# Shaping a minibinder for a bacterial glucuronosyltransferase

A histidine sits on one helix of this bacterial glucuronosyltransferase, offering a binder both a ring to lean on and nitrogens for hydrogen bonding. Around it, the site mixes polar loops with hydrophobic helical surfaces.

The target sequence: MIFVTVGHELRFDRLIEGLDDWSLATGYQDIFAQVAELGDDGYRPKNFKWQSFLDPDSFKSNFDQADLIVAHAGMGTIITALTLKKPLLIMPRKGSLKETRNDHQIATAEQFSRRTGIYVAKDETELGATLDHLIANPPPKINEAASQFAEPQLIQAIRSFIYNGKPQELT

The starting design, a three-helix minibinder of 63 residues: MTLRDKLVAVLERQVRRASASGDPQAAQRLREIFEVALVEVRLALEEGDEDYSEEELERYFAE

The two are predicted to dock like this:
Amino acid sequence: MIFVTVGHELRFDRLIEGLDDWSLATGYQDIFAQVAELGDDGYRPKNFKWQSFLDPDSFKSNFDQADLIVAHAGMGTIITALTLKKPLLIMPRKGSLKETRNDHQIATAEQFSRRTGIYVAKDETELGATLDHLIANPPPKINEAASQFAEPQLIQAIRSFIYNGKPQELT
Amino acid sequence: MTLRDKLVAVLERQVRRASASGDPQAAQRLREIFEVALVEVRLALEEGDEDYSEEELERYFAE
């Protein structure tokens, strides 16, 4: 099952339409998409099930059941996928298309493109080939051992990095 | 409030929420918050967009 999420704040028609086109072309329908508020003119998927908003339990359930997450390049989604060790395909929103405030997600996607378990489609023209590859070659689960962080040490490290420009080494 | 002050406030709140959650993945989530936040903070500071509200940054962590 593929779980698709774009967050609850902003729709992402370019991603959802690209996925719908791929689903129609391949017949792959084992998809559930959280798409945010579409209004009158948002893209409504034709070939897979979708919903605008999910309560926290439904969101967690879909995220846990998924073999692949497909999403915008959002910080919260990336953290959750890495935490749950789920393979993640991201496509960044573009500020130039008014899909978000600026081009921050493009920079995010570039930075995480080399992270094990994270895959990037730069735009909707790359979605189909990338999905075909991931379905044919299922990615391994992320298996890195978790480092332990005490809450006060993590807060101190964040403050040090933001104000002083150097991350504190954590053990 | 500067962009740095807003980033600190939002990230400290996310860390406290993750610590308090009782989630069996809490230690892993705190690790990933740190790793991802360092990347995202650097990118946000390089962009220099001082018009971000704390609420916008908070939503970014939720999404």

That histidine is the target's H104. Each variant below makes one swap in the baseline, the best design so far. Structures and outcomes alike are computed, with no assay behind them.

## 1. E56W

Is E56W likely to gain or lose affinity? Likely neither: predicted affinity holds, and the baseline stays. On the binder's third helix, E56 forms a salt bridge with the target's R101. Tryptophan lies against that arginine instead, so one favorable interaction may simply replace another.

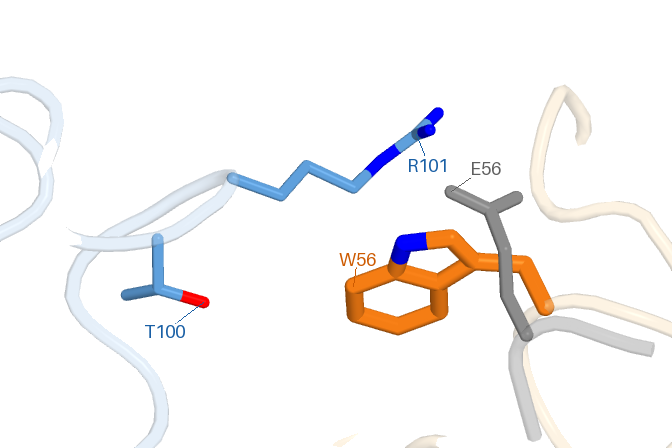
E56W beside target T100 and R101, with the old side chain in gray, the new one in orange and target residues in blue. Here and below, any dashes link polar atoms that lie close in one sampled model; some don't hold up in repeat predictions, and the text doesn't count them.

## 2. E40R

Which way does binding move with E40R? Downward, in the prediction. E40, on the binder's second helix, touches the target's M75 and hydrogen-bonds to its H104 and T108. Arginine cannot be placed reliably, so its contacts are unknown, but a longer, positive side chain plausibly suits these partners poorly. E40 stays.

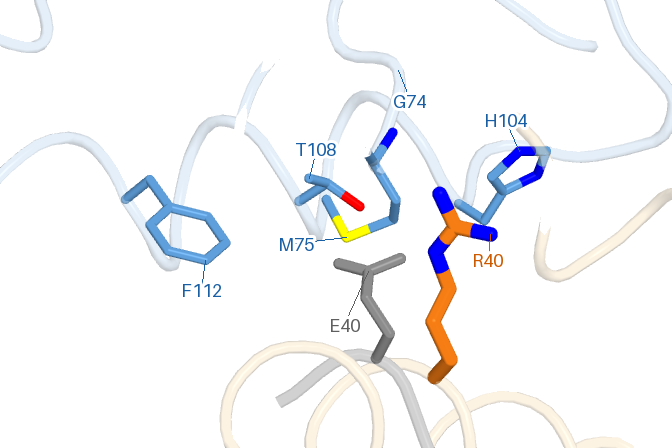
E40R with target M75, H104 and T108.

## 3. F34Y

Would F34Y help or hurt the interaction? It is predicted to help, and it joins the baseline. On the second helix, F34 nestles among the target's F149, L154, A157 and L170. Tyrosine trades F149 for I158 and hydrogen-bonds to the backbone of target Q168, while binder V36 loses touch with target I78. The gain probably comes from anchoring a hydroxyl while the ring stays in hydrophobic company.

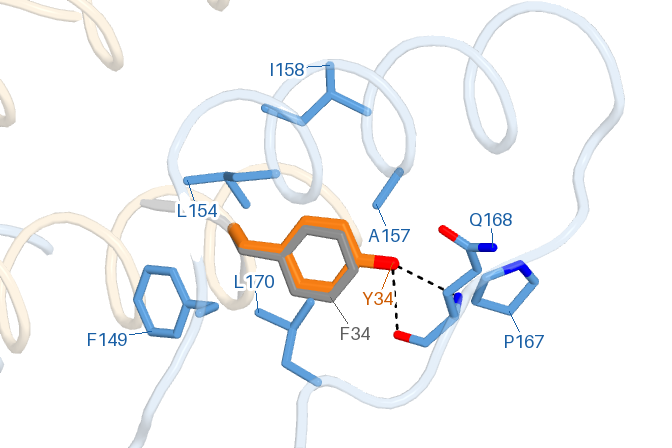
F34Y among target F149, L154, A157, I158, Q168 and L170.

## 4. L43I

What's the likely effect of L43I? A gain in predicted binding, so the swap is kept. Both side chains reach from the second helix to the target's H104 and A107, but isoleucine meets T108 where leucine meets Q111. Binder E47 also gains a hydrogen bond to target N102. Branching closer to the backbone may fit this surface more snugly.

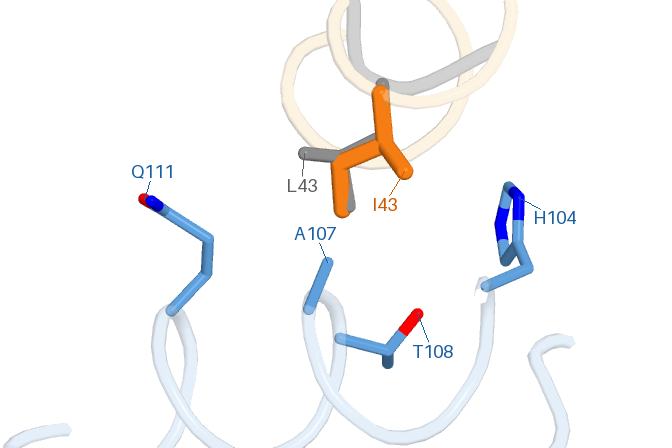
L43I facing target H104, A107, T108 and Q111.

## 5. E40G

Should E40G gain or lose affinity? It is expected to lose a great deal, and E40 stays. Glycine gives up the hydrogen bonds to the target's H104 and T108 and only grazes M75. A new salt bridge from binder E35 to target R115 does not compensate. Together with E40R, this suggests that the glutamate's own interactions matter.

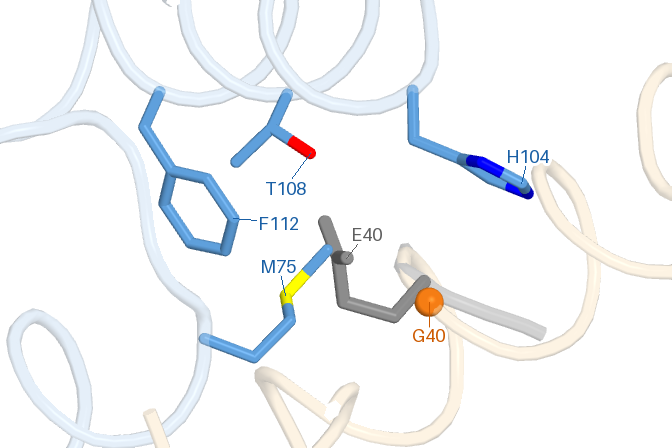
E40G near target M75, H104, T108 and F112.

## 6. R4W

In which direction does R4W shift binding? Predicted binding falls steeply, so the baseline keeps R4. On the binder's first helix, this arginine rests against the target's I162 and Y163 and hydrogen-bonds to the I162 backbone. The tryptophan's position is uncertain, though a rigid ring would plausibly struggle to copy arginine's flexible reach.

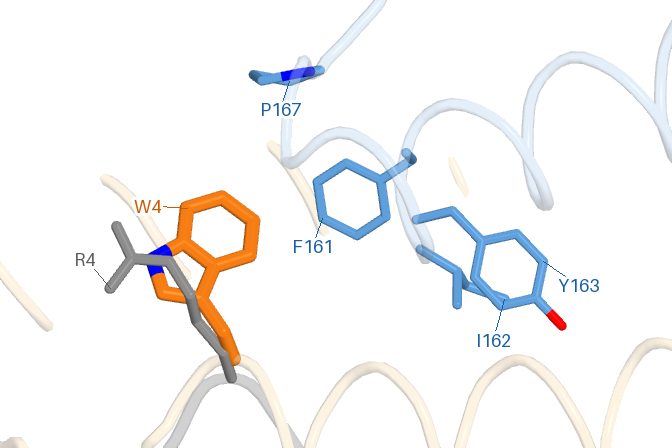
R4W beside target F161, I162 and Y163.

## 7. Q28S

Does Q28S help or hurt? It hurts the modelled interaction and is dropped. Q28, early in the binder's second helix, leans on the target's T83. Serine hardly reaches that threonine, which suggests that a polar side chain here also needs some length.

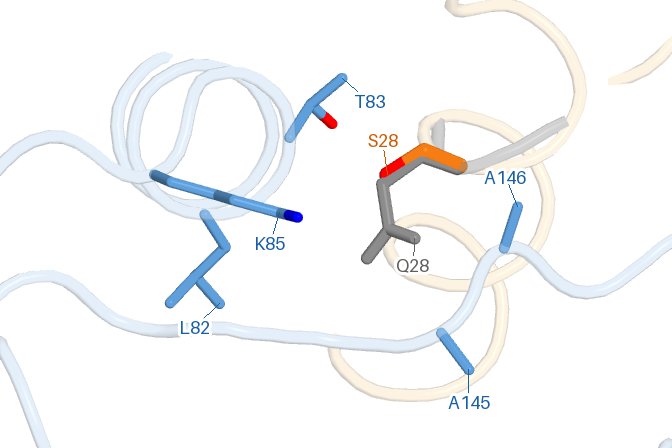
Q28S near target L82, T83 and A146.

## 8. L30Y

What is L30Y likely to do? Weaken predicted binding, so L30 stays. This second-helix leucine meets the target's L154, and tyrosine adds contact with E151. Among other shifts, binder E32 ends up near the like-charged target E144, and binder Y60 leaves target H104. The larger ring may disturb the fit more than its extra contact is worth.

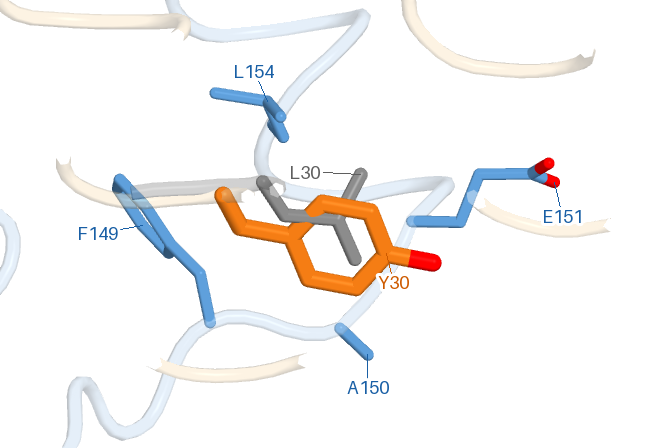
L30Y with target F149, E151 and L154.

## 9. L30W

Is affinity likely to rise or fall with L30W? It is predicted to fall sharply, and L30 stays again. Tryptophan also touches the target's E151 and L154, and the same like charges approach each other. Now binder Q28 also loses target T83, and binder R29 loses target I79 and its hydrogen bond to T80. Bulk here appears to pry neighboring residues off the target.

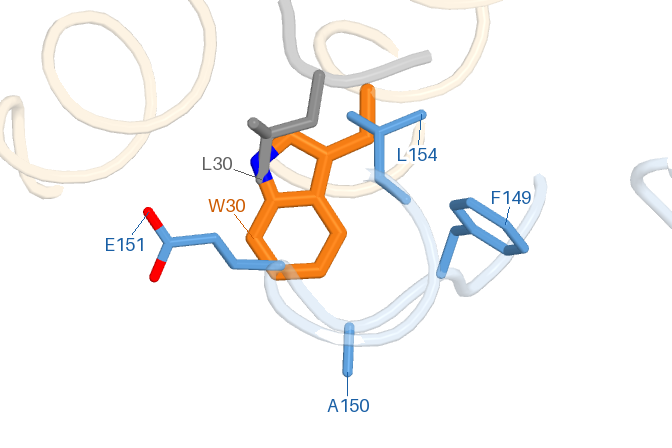
L30W with target F149, E151 and L154.

## 10. V36I

Which way does V36I take binding? Far downward, as computed, so valine remains. From the second helix, V36 fits against the target's M75, I79 and F112. Isoleucine adds I78, but binder R31 loses target S147 and binder I43 loses target T108. The space may be so tight that one extra carbon unsettles the helix.

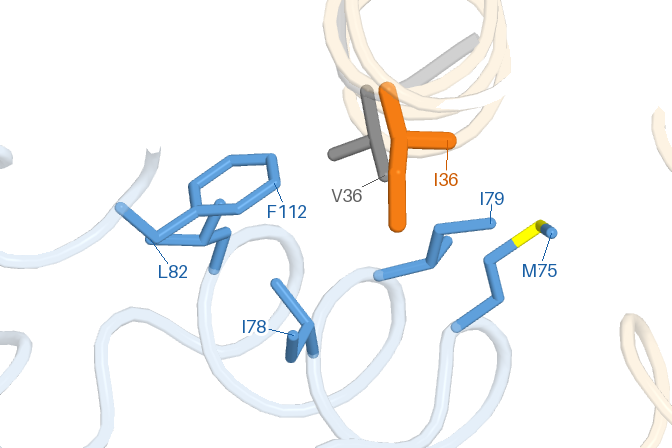
V36I among target M75, I78, I79 and F112.

## 11. L38Q

Would L38Q help or hurt binding? It is expected to help, and it enters the baseline. This second-helix leucine touches the target's F161; glutamine keeps that contact and reaches P167. Its polar tip may suit a partly exposed spot, although no new hydrogen bond to the target accounts for the gain.

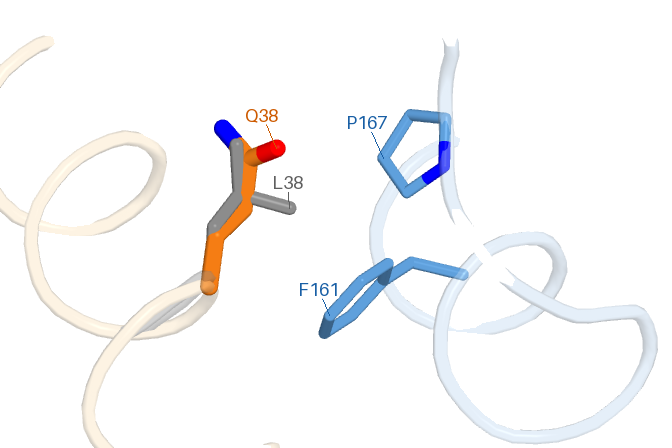
L38Q beside target F161 and P167.

## 12. A37G

What's the likely result of A37G? Better predicted binding, so it is carried forward. Alanine and glycine alike only brush the target's M75 and F161, while binder E32 shifts from target T83 to I79. These contacts don't explain the gain, particularly as glycine usually destabilizes a helix like this one.

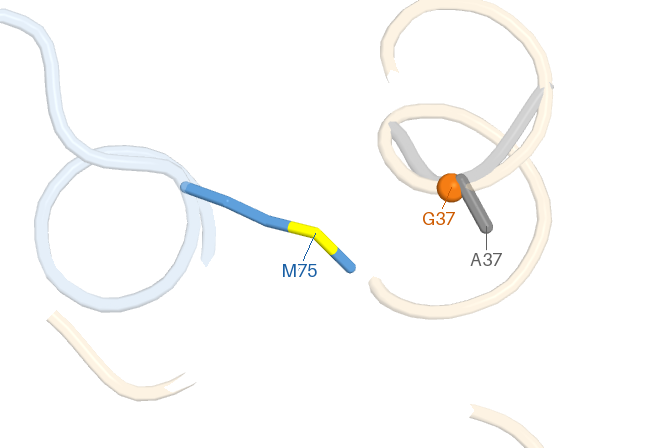
A37G near target M75.

## 13. A62S

Does A62S stand to gain or lose affinity? Probably neither: the prediction is about level, and A62 stays. On the third helix, either small side chain scarcely meets the target's G76, so the hydroxyl seems to have little to do. Binder Y34 loses contact with target F161 at no evident cost.

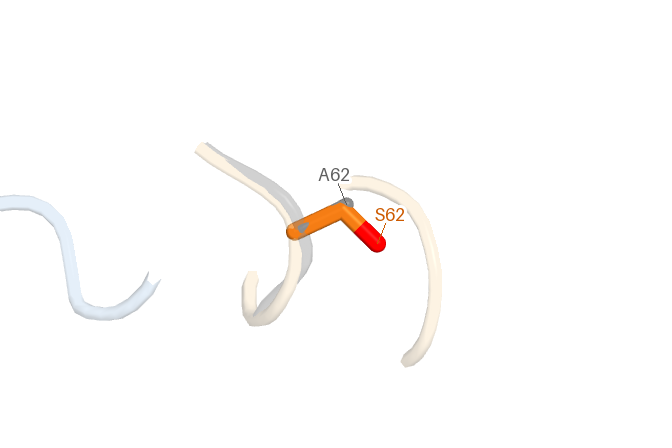
A62S, with no target residue close enough to be drawn.

## 14. E63Q

Does binding go up or down with E63Q? No real change is predicted, and E63 stays. The binder's last residue sits near the like-charged target E9, a repulsion glutamine should remove. Both versions hydrogen-bond to the backbone of target H8 and use their own backbone to hold target T77. Those shared bonds may matter more than charge.

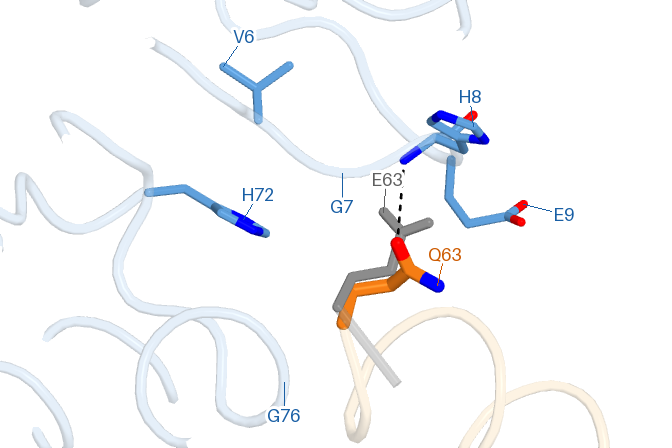
E63Q among target G7, H8, E9, H72 and G76.

## 15. V8K

Would V8K help or hurt? It hurts predicted binding badly and is discarded. V8, on the first helix, tucks against the target's R159, I162 and Y163. Lysine retains only I162, and binder R4 loses its hold on target I162 and Y163, despite new contacts elsewhere. A long, positive side chain probably fits poorly on a hydrophobic patch bordered by arginine.

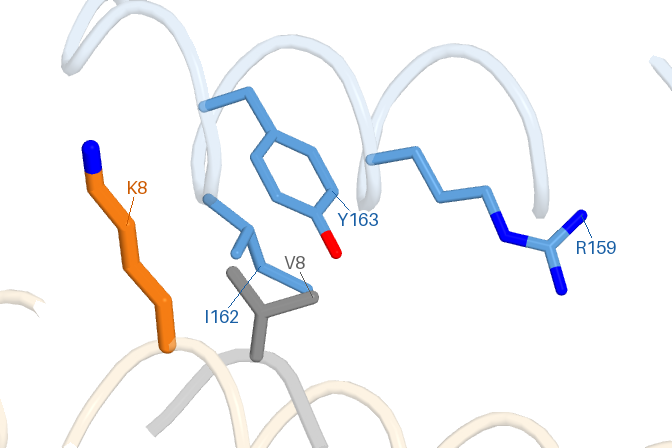
V8K facing target R159, I162 and Y163.

## 16. Y60E

What effect should Y60E have? A gain in modelled binding, making this the new baseline. Y60, on the third helix, rests on the target's H104, whereas glutamate merely skims T100 and R101. A negative charge near that arginine could help, but no salt bridge appears, so the cause remains unclear.

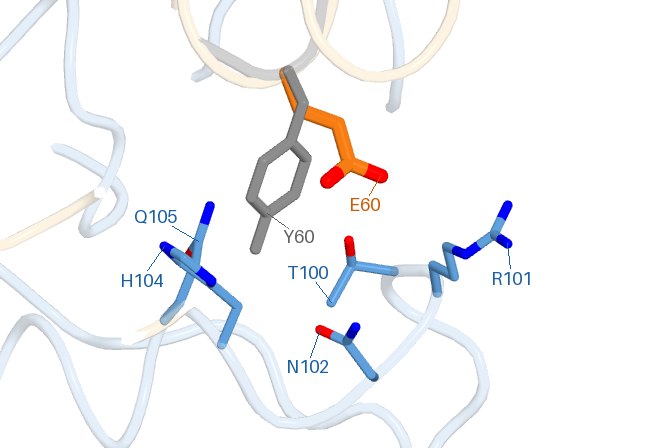
Y60E near target T100, R101 and H104.

## 17. E60K

Is E60K likely to gain or lose affinity? Likely neither: computed affinity holds, and E60 stays. Lysine restores contact with the target's H104, which binder F61 now touches too, while binder Y52 loses its hydrogen bond to target N102. Since opposite charges fare alike, the earlier gain may owe more to removing tyrosine than to attracting target R101.

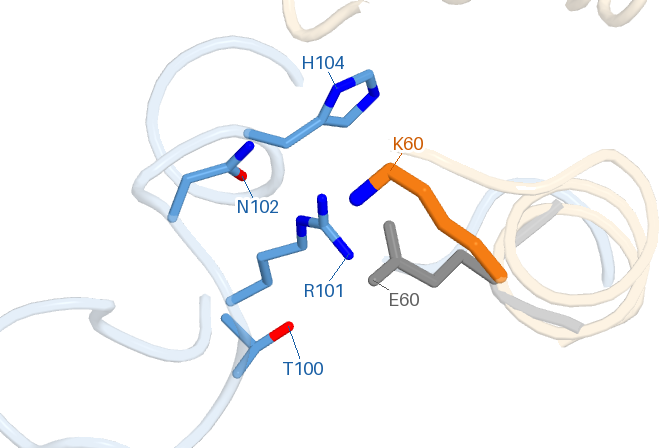
E60K near target T100, R101, N102 and H104.

## What this target wants

The best design is F34Y/A37G/L38Q/L43I/Y60E. It is predicted to bind far better than the start, and its interface is modelled with confidence.

Its sequence: MTLRDKLVAVLERQVRRASASGDPQAAQRLREIYEVGQVEVRIALEEGDEDYSEEELEREFAE

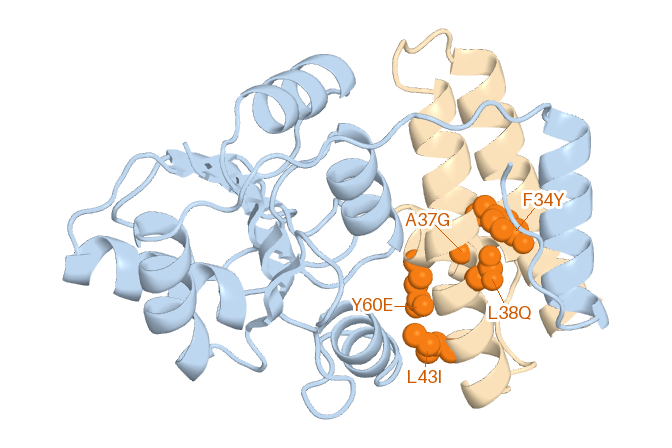
The final complex, with the target in pale blue, the binder in pale orange and side chains that differ from the start as orange spheres.

On the binder's first helix, the predictions favor arginine at 4 and a compact hydrophobic valine at 8, together holding the target's I162 and Y163. Tryptophan at 4 and lysine at 8 are both costly.

On the second helix, they favor hydrogen bonds backed by close packing: glutamate at 40 for the target's H104 and T108, isoleucine alongside at 43, and tyrosine at 34 for the hydrophobic patch around target L154 and the Q168 backbone. Glutamine is preferred to serine at 28 and to leucine at 38, and glycine to alanine at 37. They disfavor arginine or glycine at 40, large aromatics in place of L30, and even isoleucine in place of V36, so touching more of the target is no guarantee of a gain.

The binder's far end looks more forgiving. The swaps tried at 56, 62 and 63 change little, and at 60 the predictions favor a flexible, charged side chain of either sign over tyrosine.